# Designing a minibinder against CowN

The target is CowN, the N(2)-fixation sustaining protein of Cereibacter sphaeroides.

Target sequence: MNDQTPDRYVTFLGLDCDAKADRLMDMLAVRIQEDDSRWVGYFRQKLAEKERMATDNLHFVGSQINSLYSYFEELEDADALDLLWHLEHNCC

Starting minibinder, 80 residues: PDYEEMRMHVFSVVGDEGPAGRAVYRIARDAVENASEEEAERILRGALEALFGPENRAFIERALRRLMRAYRWFRRQLAA

Predicted complex (target, then binder):
Amino acid sequence: MNDQTPDRYVTFLGLDCDAKADRLMDMLAVRIQEDDSRWVGYFRQKLAEKERMATDNLHFVGSQINSLYSYFEELEDADALDLLWHLEHNCC
Amino acid sequence: PDYEEMRMHVFSVVGDEGPAGRAVYRIARDAVENASEEEAERILRGALEALFGPENRAFIERALRRLMRAYRWFRRQLAA
Repeated sequence: MNDQTPDRYVTFLGLDCDAKADRLMDMLAVRIQEDDSRWVGYFRQKLAEKERMATDNLHFVGSQINSLYSYFEELEDADALDLLWHLEHNCC
Repeated sequence: PDYEEMRMHVFSVVGDEGPAGRAVYRIARDAVENASEEEAERILRGALEALFGPENRAFIERALRRLMRAYRWFRRQLAA
């Protein structure tokens, strides 16, 4: 028997930190492919390091929180900034 | 501390990598090394007002908030 009824499709925890980090990383990946900001080279290097060290997304977001804020603030990306805020205050 | 990274944050906020951006960078770096948070906020506000004009209040407040986030991050790196 599953742990939850049909309501399980609506997450009740509100603190799914790995899922939120995954979403932020997807948003980052999209932006660095489209953009020519000084931050693009920086994040490409950090992502290569992340791959080499096998760092998970949540740890990456925490270690890069300052730079992620700076980049998304430069872009004025309200959705990414809101997600970062929740990650910073609930997860990291 | 990664001063190259710190410079990137400052240039991102100021939008200028020329003499003005470099001046703000030196001020921010000195503040990280030598100033309390309250002192840093006062110093960086003054620099931004001098650069952009004090009447540009909304931009200055946003820029200052961004610089202070960077300040706190790099200050923590020094304290560790």

The site on CowN is helical. One stretch presents aromatic W39 and Y42 between positively charged R38 and K46. Another offers polar Q64, N66, S67 and S70, then acidic E73 and E74.

All structures and outcomes here are computed rather than measured, so every binding effect is a prediction. Each candidate is built from and compared with the reference, the best design so far.

## Candidate 1

Problem: Say we put H9I, F11E and W73S into the binder. Gain, loss, or no real change in binding?

Solution: Probably a loss, by prediction. In binder helix 1, I9 cannot make histidine's hydrogen bonds to target N66 and S70, while E11 swaps packing against target R38 for a salt bridge. In helix 4, S73 trades tryptophan's packing against target I65 and N66 for a hydrogen bond to N66. The start remains the reference.

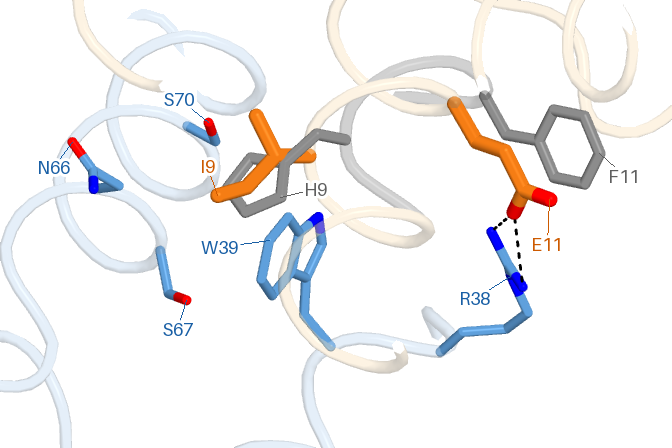
H9I and F11E near target R38, W39, N66 and S70, with old side chains gray, new ones orange and target residues blue. Each close-up shows one of several predicted models, with close polar atoms joined by dashes; some don't hold up in repeat predictions, and the text doesn't count them.

## Candidate 2

Problem: Could H9Y and E17Q weaken the interaction?

Solution: Yes, predicted binding is far weaker, with no reliable placement of the binder. Glutamine removes the loop charge that pairs with target R38, and tyrosine may crowd the space beside target N66. Either could be responsible, and neither is kept.

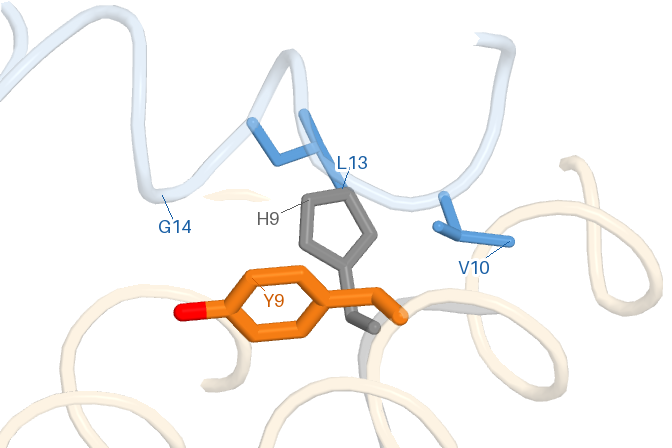
H9Y with target V10, L13 and G14, the old binder overlaid on the new pose.

## Candidate 3

Problem: Quick check on H9F, R62N and A70N: gain, loss, or wash?

Solution: A predicted wash. Binder F9 still rests against target W39 and N66 but makes no hydrogen bonds. In helix 4, N62 lets go of the target's E73 backbone, while N70 gains a hydrogen bond to target N66, perhaps compensating. The reference stands.

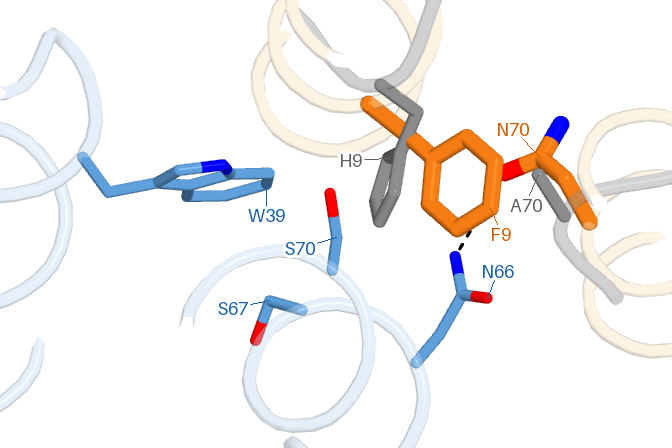
H9F and A70N with target W39, N66, S67 and S70.

## Candidate 4

Problem: Do E17D, R26D and R62K reduce the binder's affinity?

Solution: Yes, computed affinity falls sharply, and the binder's position becomes uncertain. D17 keeps its charge but may be too short to reach target R38. Binder R62 previously bonds to the target's E73 backbone and R26, in helix 2, has no lasting contact, though either replacement could contribute. All are dropped.

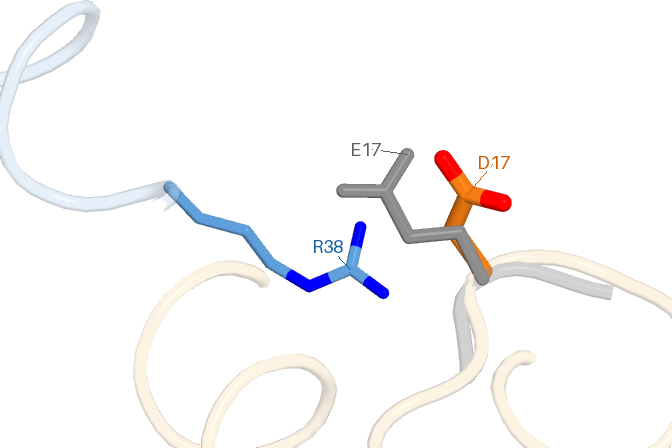
E17D with target R38, the old binder overlaid on the new pose.

## Candidate 5

Problem: Would H9D and F11Y strengthen the binder's grip?

Solution: No, the modelled grip probably weakens. Binder D9 keeps hydrogen bonds to target N66 and S70 but lacks the ring's packing, and Y11 only grazes target R38. Polar bonds alone may not make up for the lost surface. Neither carries forward.

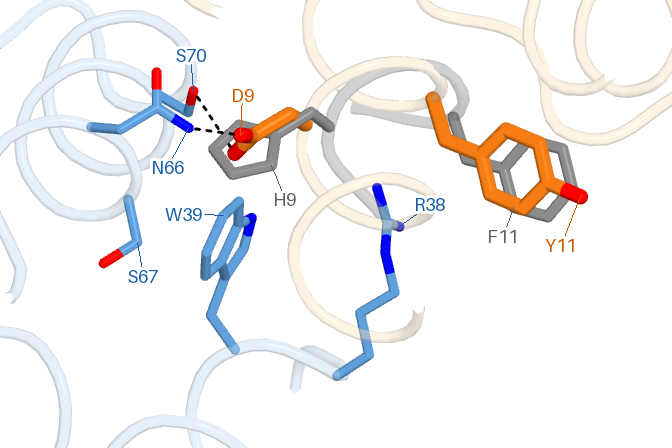
H9D and F11Y with target R38, W39, N66 and S70.

## Candidate 6

Problem: Do S12T and R69V strengthen binding?

Solution: No, predicted binding gets much weaker, and no dependable complex emerges. In the reference, binder S12 hydrogen-bonds to target W39 and E74, where an extra methyl might not fit. Binder R69 lies against target Y69 and pairs with E73, using reach and charge that valine lacks. Both replacements are discarded.

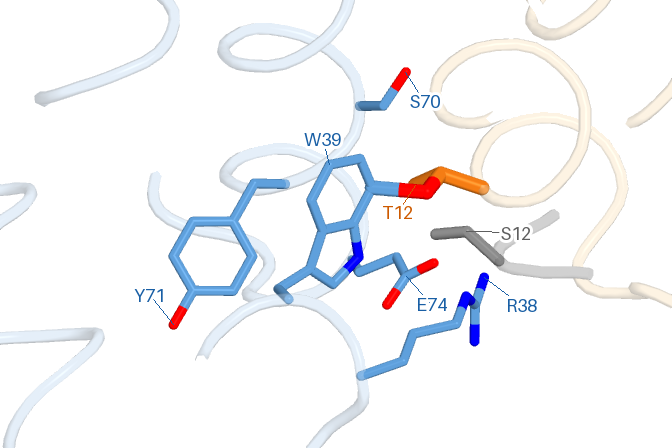
S12T with target R38, W39, S70, Y71 and E74.

## Candidate 7

Problem: Say we introduce H9W, E17L and R69L. Gain, loss, or no real change?

Solution: A large predicted loss, with the binding mode unresolved. The leucines cannot form the salt bridges to target R38 and E73, and tryptophan may be too bulky beside target N66. These effects cannot be separated. The reference holds.

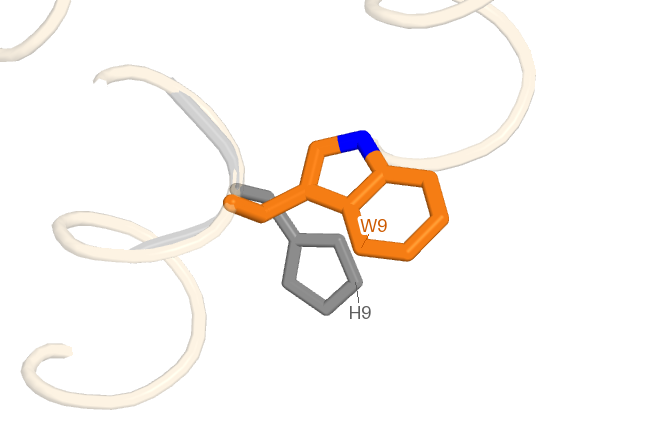
H9W, with the old binder overlaid on the new pose.

## Candidate 8

Problem: Could E5Q, R62Y and F74I weaken the interaction?

Solution: Unlikely; it is expected to stay similar. Where binder E5 bonds only to target S67, Q5 reaches the target backbone at S63, I65, N66 and S67. Possibly offsetting this, binder Y62 loses the hydrogen bond to target E73, and H9 loses one to N66. Binder position 74 remains peripheral. Nothing is kept.

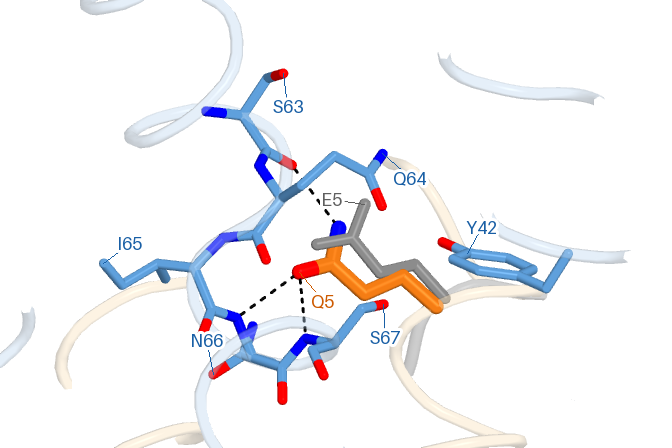
E5Q with target Y42 and S63 through S67, the old binder overlaid on the new pose.

## Candidate 9

Problem: Quick check on H9I and W73S: gain, loss, or wash?

Solution: A computed wash. Binder I9 gives up hydrogen bonds but nestles against target N66, S67 and S70, while S73 exchanges packing for a hydrogen bond to N66. Candidate 1 differs only by F11E, hinting that its salt bridge is no benefit in this setting. The reference is unchanged.

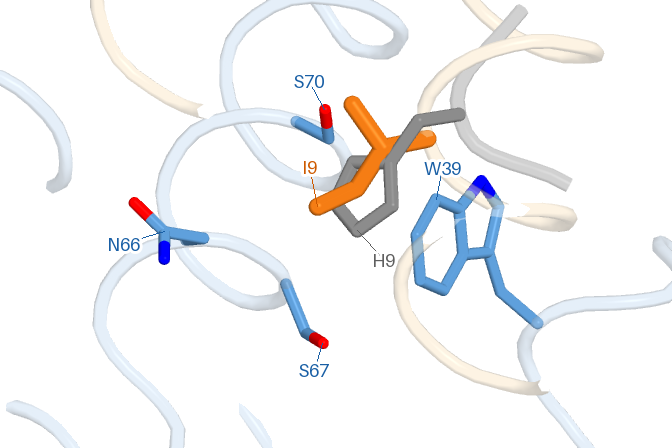
H9I with target W39, N66, S67 and S70.

## Candidate 10

Problem: Do E5Q, F11E and W73S reduce affinity?

Solution: No, predicted affinity increases. Binder Q5 hydrogen-bonds to target Y42, Q64, N66 and the S63 backbone, plausibly because an amide both donates and accepts. Binder E11 pairs with target R38, and S73 bonds to N66, each replacing aromatic packing. No single replacement can take the credit, and all three enter the new reference.

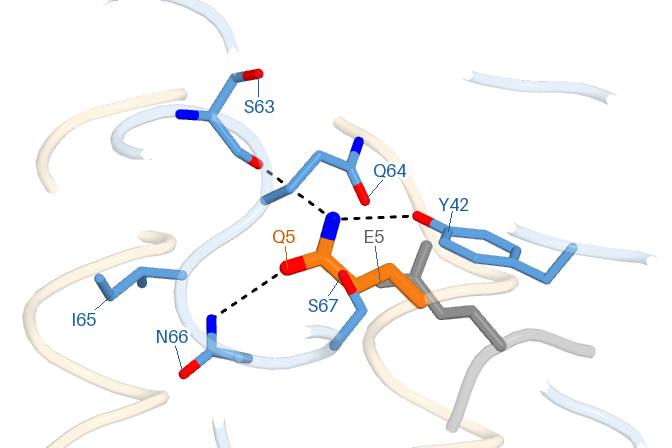
E5Q with target Y42 and S63 through S67.

## Candidate 11

Problem: Would E4H and H9I tighten the grip?

Solution: No, modelled binding stays roughly level. In helix 1, H4 leans on target Y42, as glutamate does. Binder I9 exchanges hydrogen bonds to target S70 and the N66 backbone for wider packing. Neither is adopted here.

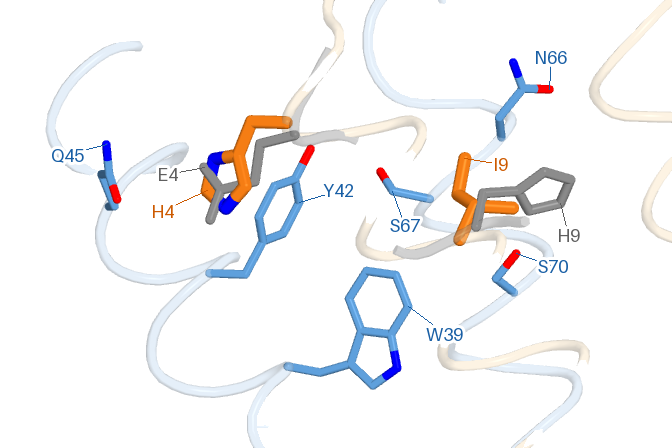
H9I and E4H with target W39, Y42, N66 and S70.

## Candidate 12

Problem: Do A70F, S73M and Q77T strengthen binding?

Solution: No, binding is predicted to weaken. In helix 4, F70 presses against target N66, M73 covers I65, N66 and Y69, and T77 makes no lasting contact. Meanwhile, binder D2 loses its salt bridge to target K46, and Q5 its bond to S63. The added bulk may unsettle these contacts. The reference stays.

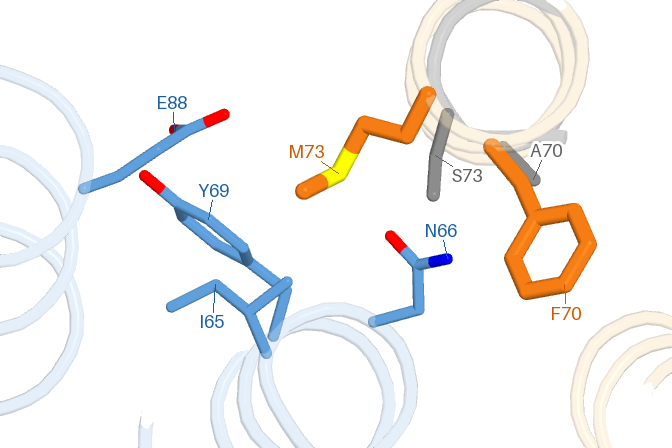
S73M and A70F with target I65, N66, Y69 and E88, the old binder overlaid on the new pose.

## Candidate 13

Problem: Say we make Q5E and E17D. Gain, loss, or no real change?

Solution: A large predicted loss, leaving no trustworthy pose. Binder E5 lacks glutamine's hydrogen-bond donor, and D17 shortens the reach toward target R38. Because the starting design docks with E5, suspicion leans toward E17D, without proof. Both are dropped.

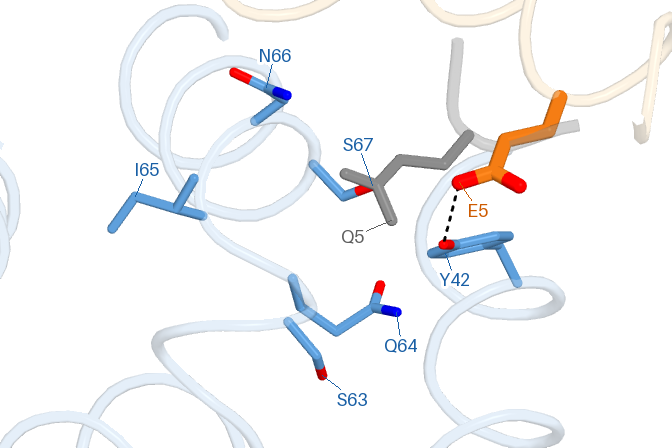
Q5E with target Y42 and S63 through S67.

## Candidate 14

Problem: Could H9I alone weaken the interaction?

Solution: Yes, it is expected to. Isoleucine fits against target N66, S67 and S70 but forfeits histidine's hydrogen bonds to S70 and the N66 backbone. In this reference, those bonds seem worth more than the extra packing. H9 stays.

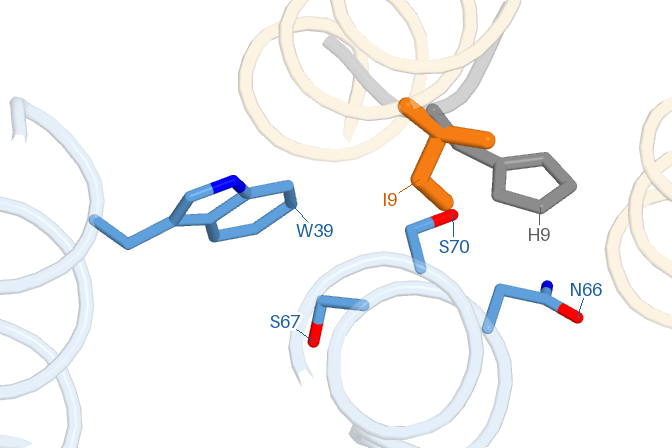
H9I with target W39, N66, S67 and S70.

## Candidate 15

Problem: Quick check on E4H and Q77E: gain, loss, or wash?

Solution: A predicted gain, which the contacts do not readily explain. Binder position 4 touches target Y42 before and after, and position 77 merely loses a glancing contact with target S63. Both replacements join the reference.

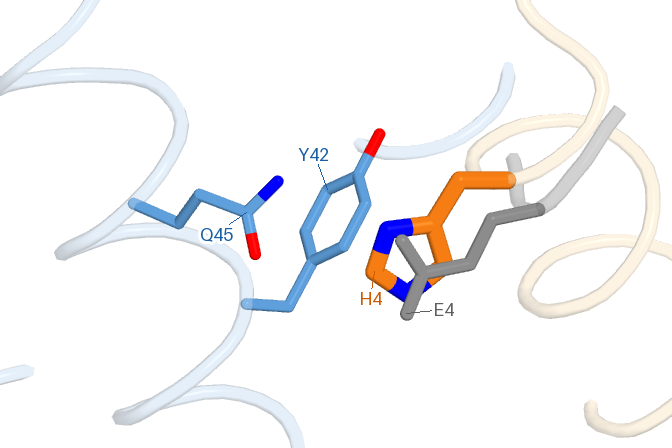
E4H with target Y42 and Q45.

## Candidate 16

Problem: Does H4W reduce affinity?

Solution: No, computed affinity rises. Histidine meets only target Y42, whereas tryptophan spans Y42, Q45 and K46. Its broader ring likely buries more of this helix face. W4 is kept.

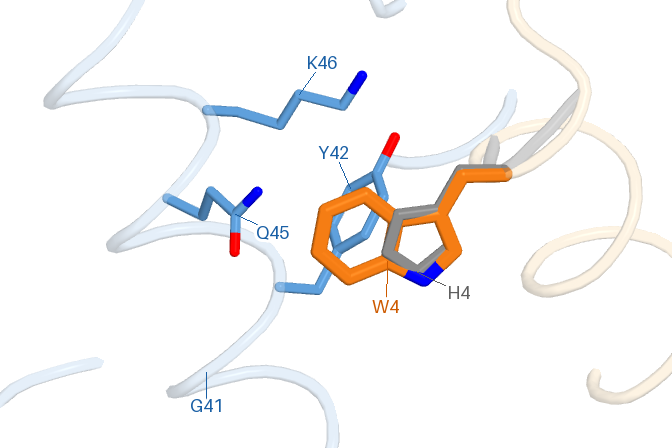
H4W with target G41, Y42, Q45 and K46.

## What CowN wants from a binder

Candidate 16 is the best overall. It carries E4W, E5Q, F11E, W73S and Q77E, and is predicted to bind far better than the start.

Final sequence: PDYWQMRMHVESVVGDEGPAGRAVYRIARDAVENASEEEAERILRGALEALFGPENRAFIERALRRLMRAYRSFRRELAA

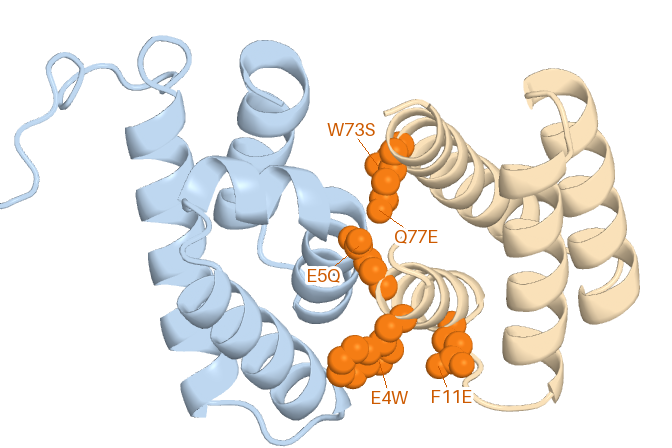
The final complex, with the target pale blue, the binder pale orange and side chains that differ from the start as orange spheres.

The predictions favor an interface led by binder helix 1. Position 4 suits a broad aromatic against target Y42, Q45 and K46, and position 5 an amide bonding along target S63 through S67. Position 9 suits histidine, which combines packing with hydrogen bonds to target N66 and S70. Binder M8, never varied, covers target R38, W39 and Y42, while small, polar S12 bonds to E74.

Around this core, the favored design matches charges: binder D2 with target K46, binder E11 and E17 with target R38, and binder R66 with target E73. In helix 4, long R69 lies against target Y69, and small S73 bonds to N66.

The predictions discourage shortening or neutralizing binder E17, placing tyrosine or tryptophan at position 9, replacing S12 or R69, and adding bulk at positions 70 and 73 together. Each of these warnings rests on combined replacements, so the individual causes remain inferences.